Engineer: How does an antibody hold a surface that is greasy along its helices but studded with arginines, with a few acids at the edges? Grease wants close-fitting nonpolar or aromatic side chains, the arginines want acids or flat rings, and one loop must often supply both. The target is a DUF3263 domain-containing protein from Nocardiaceae, and the binder is an antibody Fv. Residues are numbered sequentially along each chain.
Target sequence: MTRTPFPAASRSTTPGAAPLATDPTDPSETDLAMVAFLRRWYVYGGGRAEDILVEFGLAPLEFFGRVKVSLENGVRVTDRALVEPMLAVCRKRLWLGQ
Starting heavy and light chains: VH: QVQLQQSGAELVKPGASVKLSCTPSGFSFTSDYFQWVKQRPEQGLEWIGRIWPDVDFAKYDPKFQGKATITADTSSNTAYLQLSSLTSEDTAVYYCASRPFGGGSRRFSQYWGQGTTVTVSS VL: DIEMTQSPSSLGVSVGEKVTMSCKSSQNLSINGLGYYRLAWYQQKPGQSPKLLIYWGSNRESGVPDRFTGTGSGTDFTLTISSVKAEDLAVYYCQQYTPSTSTFGAGTKLELK

The predicted pose of the binder on its target:
């Protein structure tokens, strides 16, 4: 999937602008949206490959791999009790290769 | 049938702030995310931004940075749009839209509120 | 920023005519290798909220009549109404929804003669 490239000036200091992630442990805006998606879909097994592709442009292995890393690195979910169930879904989907 | 219910019309003075609300009505559903759209009189649609309530994250069109603040309350399944430092350019109908959680072929924004008219008048 | 250019701004038609309208994006909207595009079409009738017609460039939303067809690729997209009905009087908007931002076109107003 080809994403819209950030302009060279996308590292803006402008108030209200979303910063580029410059630390490997900092989530991108896209990674936050992906965690929110799994928060909604984890009860149903994490979501269909087609829905993930349309929403994020990612194959399931890349999607669940990135979400798993985000959750392991402490990306906050509003209901913190859901982090381990969401990780379990990521591990299952990655193991299945789907 | 599922609909989004928005707060009522606002008549406000320049320099003031206003906070609009948007809540699902009819059948209960959990929103995947909420979006806000501005439409000035006789003009087209302008995307303001989107919020994912479960991670309390909002993304804005750059034109609305500093003007708009989008928040949500997951316990009430309600999204909010706050507009600050109002001017005549903010006079518009403001729509909320939401993608319902669980809709396969409906993964894109497909439920809209009725719109809230904000009139900024000196 | 991705700009969306719609043409024409308005279009007069008779019932039963075939209608086409154009939407051009300043950037390629393809989902690489898949034949899907991050483009939607909306209908807005006077005094009403927008209604989703087409998503992914060509996928018809549930309940939308077969006379509405989205086509195109890359940067050039077309909405076609194969046989216009009186109820199709509306403004039609295209929208891009890439991850960084979303942008609407200026709209095409469909008027019955």
């Amino acid at each position: 999937m080809t994403r819209t490239p950030f302009p060279a000036a996308s590292r803006s200091t402008t108030p209200g602008a979303a910063p580029l992630a410059t630390d490997p442990t900092d989530p991108s805006e896209t990674d936050l949206a992906m965690v929110a998606f799994l928060r909604r879909w984890y009860v149903y097994g994490g979501g269909r490959a087609e829905d993930i592709l349309v929403e994020f442009g990612l194959a399931p292995l890349e999607f669940f791999g990135r979400v798993k890393v985000s959750l392991e690195n402490g990306v906050r979910v509003t209901d913190r009790a859901l982090v381990e169930p969401m990780l379990a879904v990521c591990r299952k989907r990655l193991w299945l290769g789907q | 049938q599922v609909q989004l219910q928005q707060s009522g019309a606002e008549l406000v003075k320049p320099g003031a702030s206003v906070k609009l609300s948007c809540t699902p009505s009819g059948f209960s559903f959990t929103s995947d995310y909420f979006q806000w759209v501005k439409q000035r009189p006789e003009q087209g649609l302008e995307w303001i931004g989107r919020i994912w309530p479960d991670v309390d994250f909002a993304k804005y069109d750059p034109k609305f940075q500093g003007k708009a603040t989008i928040t949500a309350d997951t316990s009430s399944n309600t999204a909010y749009l706050q507009l600050s430092s109002l001017t005549s350019e903010d006079t518009a109908v403001y729509y909320c839209a939401s993608r319902p959680f669980g809709g396969g072929s409906r993964r894109f924004s497909q439920y809209w509120g009725q719109g809230t008219t904000v009139t900024v008048s000196s | 920023d991705i700009e969306m250019t719609q043409s024409p701004s308005s279009l007069g038609v008779s019932v039963g005519e075939k209608v086409t309208m154009s939407c051009k994006s300043s950037q390629n909207l393809s989902i690489n290798g898949l034949g899907y595009y991050r483009l939607a079409w909306y209908q807005q009738k006077p005094g009403q909220s927008p209604k989703l017609l087409i998503y992914w460039g060509s996928n018809r939303e549930s309940g939308v009549p077969d006379r509405f067809t989205g086509t195109g690729s890359g940067t050039d997209f077309t909405l076609t109404i194969s046989s216009v009905k009186a109820e199709d009087l509306a403004v039609y908007y295209c929208q891009q929804y890439t991850p960084s931002t979303s942008t609407f076109g200026a709209g095409t107003k469909l008027e019955l003669k």

Analyst: Every effect on binding discussed here comes from a computed interface score, and the structures are models too; nothing has been measured. In the starting model, heavy Trp52, Val55 and Phe57 cover the target's helical grease around Ala33 and Ala36. Heavy Asp54 pairs with target Arg40, heavy Lys59 with Glu29, and heavy Arg99 with Glu55. Heavy Phe101 lies on target Arg40, Trp41 and Tyr44, while the light chain covers Leu53 and Val54.

Engineer: The first mutant carries heavy P53K and light I31M. What happens?

Analyst: It is predicted to destabilize the complex, so the starting design remains the incumbent. Heavy Pro53 lightly touches target Thr78, and light Ile31 sits on Val54. Neither replacement settles into a reliable position. A lysine near an arginine-rich surface may be poorly suited, but the two mutations can't be separated.

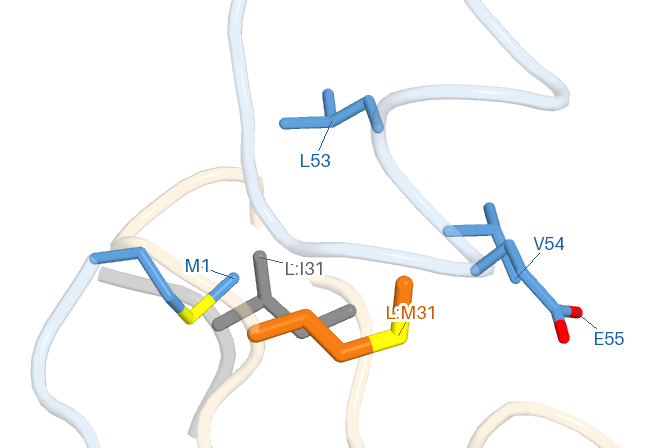
Light I31M laid onto the earlier design's pose, near target Leu53, Val54 and Glu55, with the old side chain gray, the new one orange and the target blue. Dashes in these pictures mark polar contacts in a single prediction; the discussion ignores those that don't recur across predictions.

Engineer: What if light Ile31 becomes valine instead, I31V alone?

Analyst: This mutant is predicted to leave stability essentially unchanged, and the incumbent stays. Val31 still packs against target Val54, presumably because one small greasy side chain does the job of another.

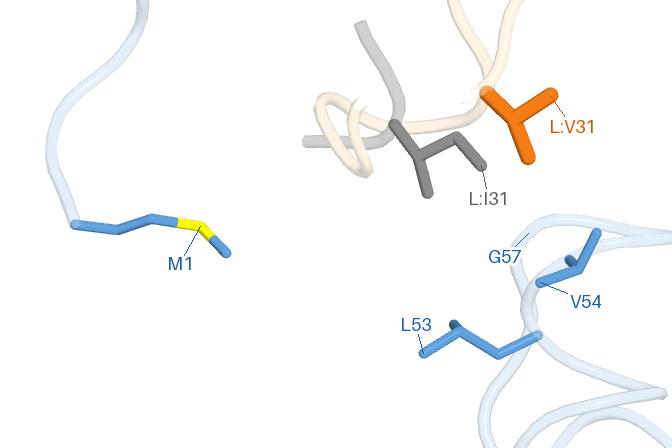
Light I31V beside target Leu53, Val54 and Gly57.

Engineer: Next is heavy G102D, in CDR-H3. Gly102 only grazes target Trp41.

Analyst: The mutation is predicted to stabilize the complex by a large margin, and it becomes the incumbent. Asp102 itself makes only slight contact, now with target Tyr44. The pose shifts, though, and heavy Asp32 comes to rest on target Arg40. An acid beside an arginine is favorable chemistry, so that may be part of the gain.

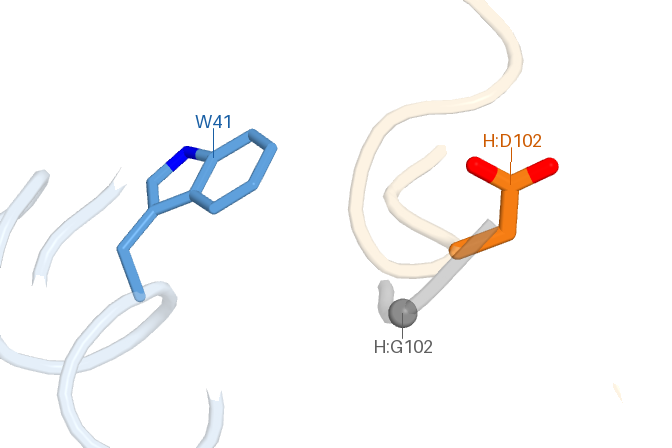
Heavy G102D near target Trp41.

Engineer: On top of that, a triple mutant: heavy S31E, heavy W52Y and light N32I.

Analyst: Together they are predicted to destabilize the complex, and the incumbent holds. The listed contacts hardly change: residue 31 keeps its backbone hydrogen bond to target Arg40, Tyr52 still covers Ala33 and Ala36, and light residue 32 still grazes Leu53. The pose moves, but the contacts don't say which mutation costs most.

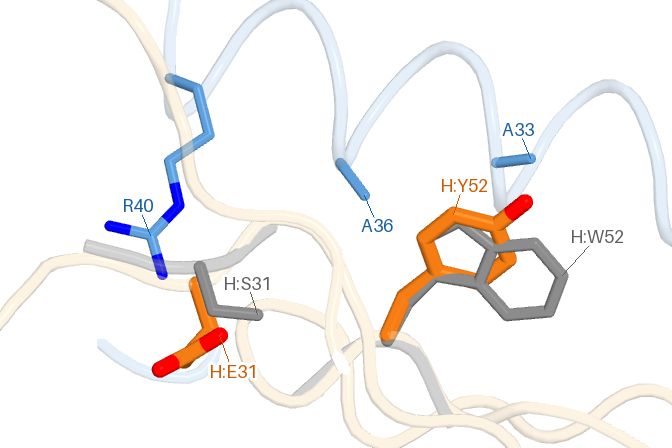
Heavy W52Y and S31E near target Ala33, Ala36 and Arg40.

Engineer: Now three in CDR-H3: heavy D102G, G103P and R106G. The first restores the original glycine.

Analyst: This mutant is predicted to destabilize the complex severely, so Asp102 stays in the incumbent. Pro103 loses Gly103's light touch on target Trp41 and Tyr44, and Arg106 had no steady contact to lose. Heavy Asp32 comes off Arg40, which fits the loss of a favorable charge pairing, though three mutations share the blame.

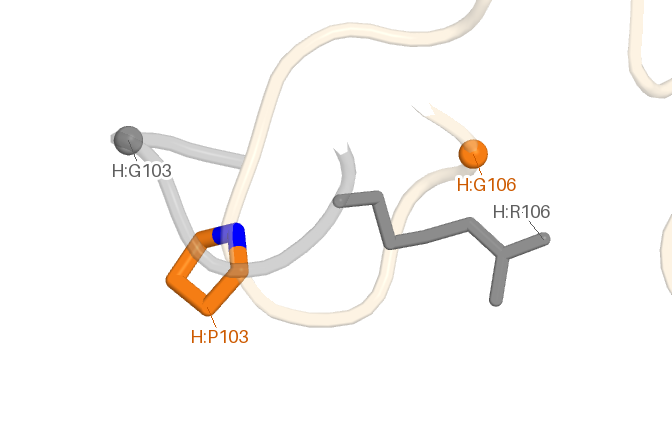
Heavy G103P and R106G, with the old binder laid onto the new pose; no target residue is close enough to be drawn.

Engineer: Heavy W52Y returns, this time with light P99Y in CDR-L3. Pro99 sits against target Phe56.

Analyst: The pair is predicted to stabilize the complex, and both mutations enter the incumbent. Heavy Tyr52 keeps Trp52's place on target Ala33 and Ala36. Light Tyr99 reaches further than proline did, covering Thr30, Ala33 and Phe56 and hydrogen-bonding to Glu55, its backbone included. A ring with a hydroxyl can offer both kinds of contact, which probably helps, but the pair was not split.

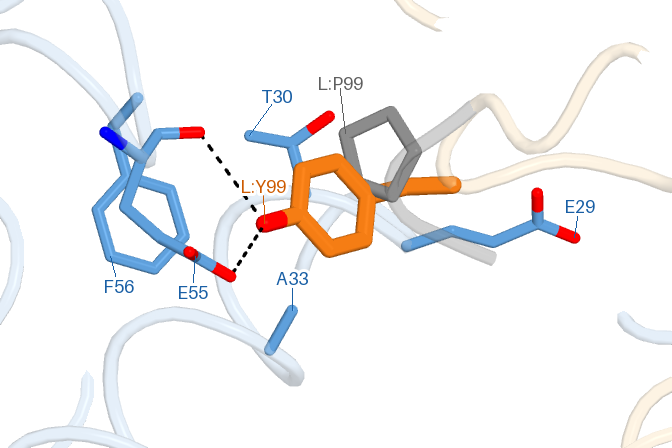
Light P99Y, with the old binder laid onto the new pose, near target Thr30, Ala33, Glu55 and Phe56.

Engineer: Would another light-chain tyrosine help? The next mutant has light T98Y with heavy F29L.

Analyst: It is predicted to destabilize the complex strongly, and the incumbent is unchanged. Neither position touches the target steadily before or after. What disappears is neighboring: light Tyr99 loses its hydrogen bonds to target Glu55. Perhaps a bulky Tyr98 disturbs Tyr99, but F29L is also present.

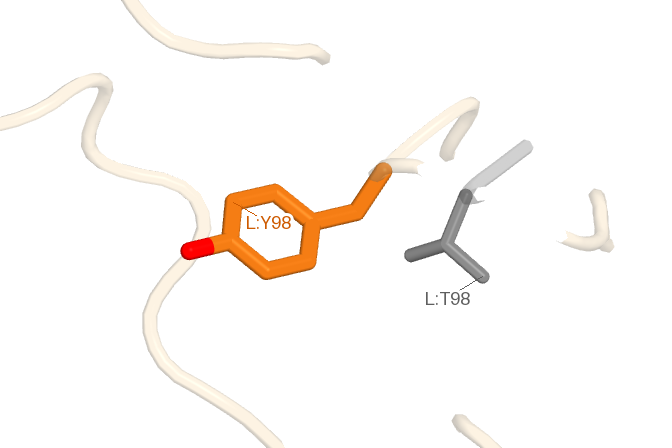
Light T98Y; no target residue is close enough to be drawn.

Engineer: Then heavy D54A, P100I and F101L together. In the incumbent, Asp54 has a salt bridge with target Arg39.

Analyst: The triple mutant is predicted to stabilize the complex, and all three mutations are carried forward. Ala54 gives up the salt bridge but rests on target Ala36 and Arg39, keeping its backbone hydrogen bonds to Thr78. Leu101 covers the same Arg40, Trp41 and Tyr44 as Phe101, and residue 100 makes no steady contact. Heavy Asp56 now meets Arg76, and heavy Arg106 lies on Trp41 and Tyr44. Those gains may repay the lost charge pair; no single mutation can claim them.

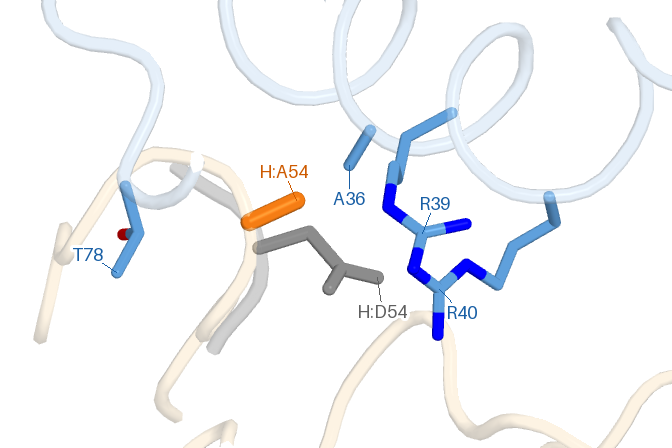
Heavy D54A near target Ala36, Arg39, Arg40 and Thr78.

Engineer: Position 54 again: heavy A54R, with light I31N and W56M.

Analyst: This one is predicted to destabilize the complex greatly, and the incumbent stays. None of the three new side chains finds a dependable position, whereas Ala54 sat on target Ala36 and Arg39 and light Trp56 on Val54 and Glu55. Placing an arginine next to Arg39 invites charge repulsion, a likely contributor among three changes.

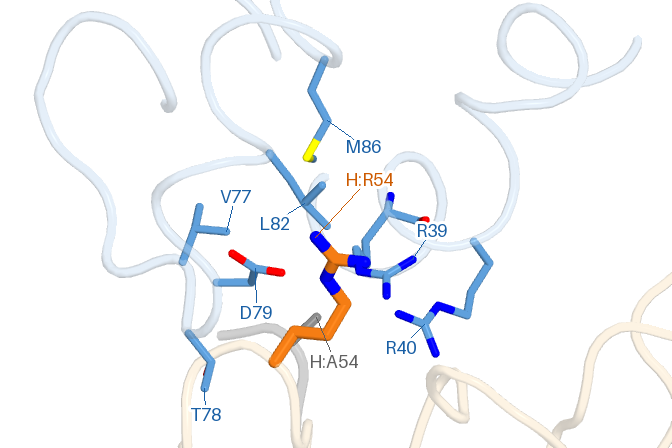
Heavy A54R laid onto the earlier design's pose, near target Arg39, Arg40 and Thr78.

Engineer: Heavy R99W stands alone, replacing the partner of target Glu55.

Analyst: It is predicted to destabilize the complex by a wide margin, and Arg99 remains. Trp99 only brushes target Arg40, and the salt bridge with Glu55 is gone. The shifted pose also loses heavy Asp56's salt bridge with Arg76 and heavy Phe108's packing on Phe37. The simplest inference is that an uncharged ring cannot replace arginine's pairing with an acid.

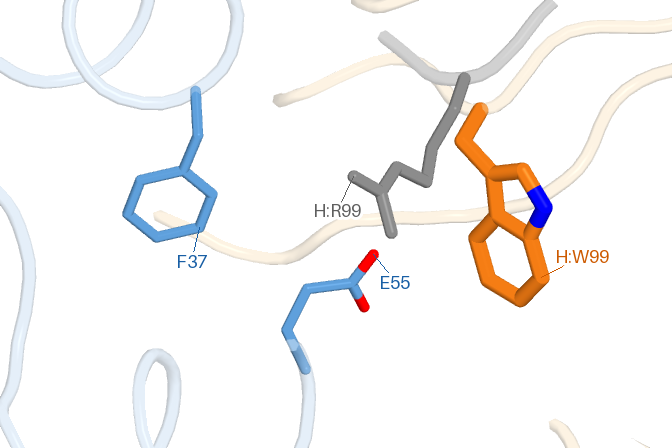
Heavy R99W near target Phe37 and Glu55.

Engineer: And heavy R106V, also alone?

Analyst: The valine is predicted to destabilize the complex, so the incumbent keeps Arg106. Arg106 lies across target Trp41 and Tyr44; Val106 leaves them and sits by Arg48 instead. Heavy Thr30 and Phe108 also lose contacts, with Arg40 and Phe37. Valine is probably too short to cover the two aromatic residues.

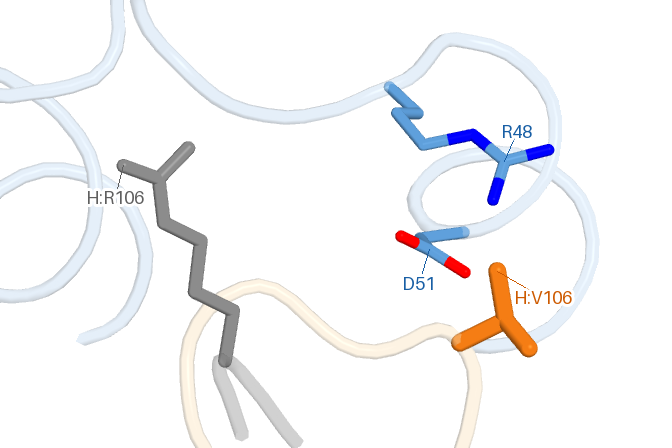
Heavy R106V, with the old binder laid onto the new pose, near target Arg48 and Asp51.

Engineer: Light Y36F removes just a hydroxyl from a residue resting on target Val54.

Analyst: No real change in stability is predicted, and the incumbent remains. Phe36 packs on Val54 as Tyr36 did, suggesting that the ring matters here and the hydroxyl does not.

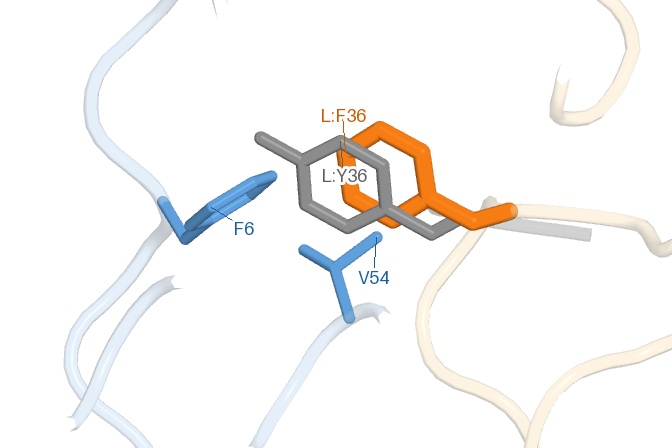
Light Y36F near target Phe6 and Val54.

Engineer: Heavy A54D and L101F restore two starting residues, and R106G joins them.

Analyst: Together they are predicted to destabilize the complex heavily, and none is kept. Asp54 regains its salt bridge with target Arg39, yet Phe101 loses Arg40, Gly106 loses Trp41 and Tyr44, and heavy Asp56 loses Arg76. Glycine has no side chain to cover those aromatics, which probably hurts. One recovered charge pair evidently does not offset the whole set.

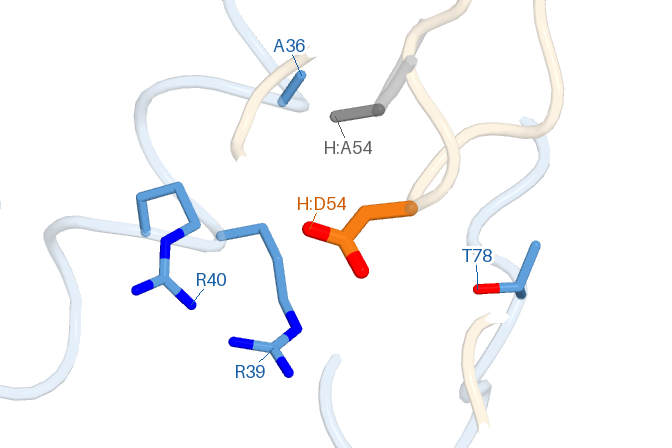
Heavy A54D near target Ala36, Arg39, Arg40 and Thr78.

Engineer: What about a greasy residue there: heavy A54L, with heavy T30P?

Analyst: That mutant is predicted to destabilize the complex badly, and the incumbent is untouched. Leu54 keeps target Arg39 and the backbone hydrogen bonds to Thr78 but loses Ala36. Pro30 swaps Thr30's packing on Arg40 for a backbone hydrogen bond. Leucine may simply be too large for alanine's place, though T30P could also be at fault.

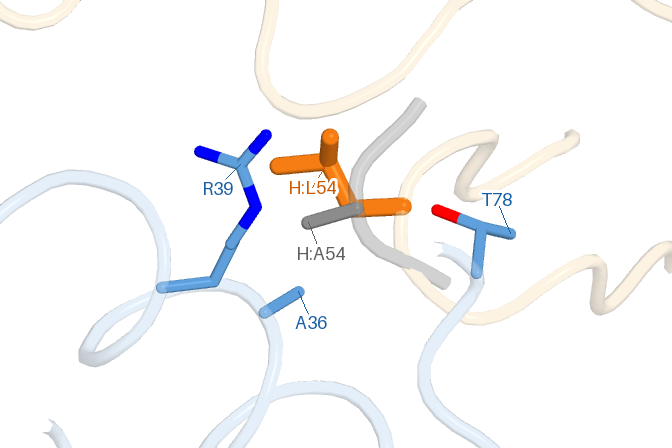
Heavy A54L near target Ala36, Arg39 and Thr78.

Engineer: Heavy F29L was seen earlier alongside light T98Y. Now it is tested alone.

Analyst: By itself it is predicted to stabilize the complex, and Leu29 joins the incumbent. Neither Phe29 nor Leu29 touches the target steadily, so the contacts don't explain the gain. The result does shift suspicion for the earlier pair toward T98Y, with the caution that the background has changed since.

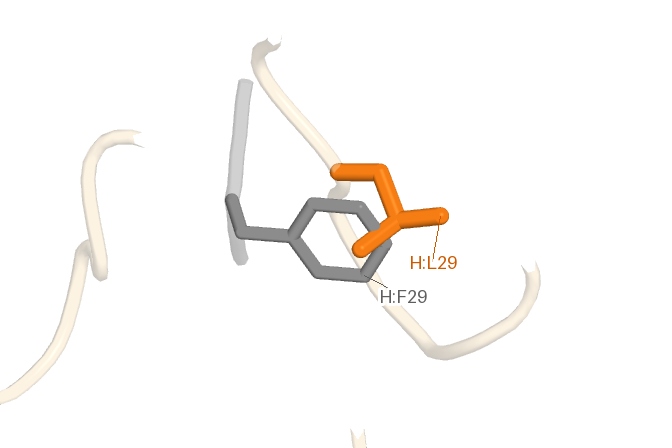
Heavy F29L; no target residue is close enough to be drawn.

Engineer: Heavy A54L again, now with light I31V and S100G.

Analyst: The combination is predicted to destabilize the complex, and the incumbent stands. Leu54 reaches target Val77 but again loses Ala36, and Gly100 gives up Ser100's light touch on Thr25 and Glu29. Heavy Asp32 gains a salt bridge with Arg40, yet heavy Arg99 now sits near Arg40 and heavy Arg106 near Arg48. Those like charges may be part of the cost.

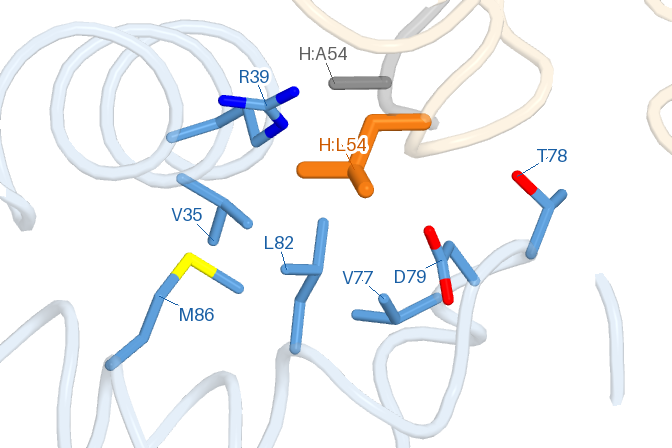
Heavy A54L near target Arg39, Val77 and Thr78.

Engineer: So which design ends up on top?

Analyst: The F29L mutant is the overall best, predicted to be far more stable in complex than the start. It carries heavy F29L, W52Y, D54A, P100I, F101L and G102D, plus light P99Y.
Final heavy and light chains: VH: QVQLQQSGAELVKPGASVKLSCTPSGFSLTSDYFQWVKQRPEQGLEWIGRIYPAVDFAKYDPKFQGKATITADTSSNTAYLQLSSLTSEDTAVYYCASRILDGGSRRFSQYWGQGTTVTVSS VL: DIEMTQSPSSLGVSVGEKVTMSCKSSQNLSINGLGYYRLAWYQQKPGQSPKLLIYWGSNRESGVPDRFTGTGSGTDFTLTISSVKAEDLAVYYCQQYTYSTSTFGAGTKLELK

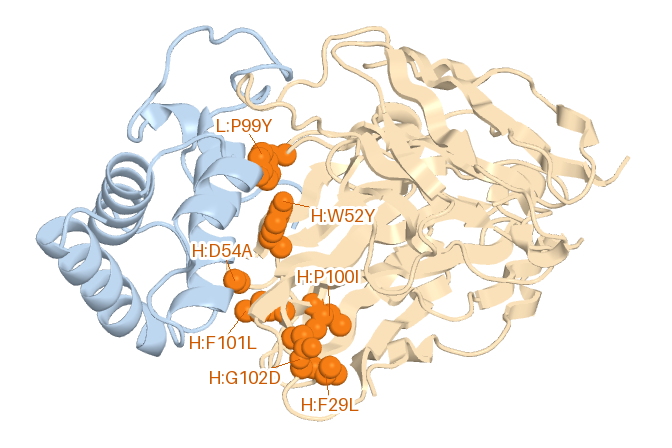
The whole final complex, target pale blue and binder pale orange, with the side chains that differ from the start as orange spheres.

Engineer: What does this target want from a binder?

Analyst: The predictions favor a few clear roles. Heavy 99 should be positive, to pair with target Glu55; tryptophan fails there on its own. Heavy 106 wants a long arginine over Trp41 and Tyr44, since valine alone is worse. Heavy 102 favors aspartate over glycine, although its benefit seems to come through the pose rather than direct contact.

At heavy 54, small alanine is in the best design, and arginine, aspartate and leucine all appear only in losing combinations, so avoiding charge or bulk there is sensible but not proven. Heavy 52 accepts tyrosine over Ala33 and Ala36, with its separate effect unknown. Heavy Lys59 and Asp56 pair with Glu29 and Arg76 in the final model, but neither was mutated.

On the light chain, an aromatic residue at 36 covers Val54 with or without a hydroxyl, and 31 tolerates isoleucine or valine. Tyrosine at 99 looks valuable for reaching Phe56 and Glu55, though it arrived with W52Y. Tyrosine at 98 is best avoided for now. Finally, leucine at heavy 29 is favored without touching the target, a reminder that visible contacts do not explain everything.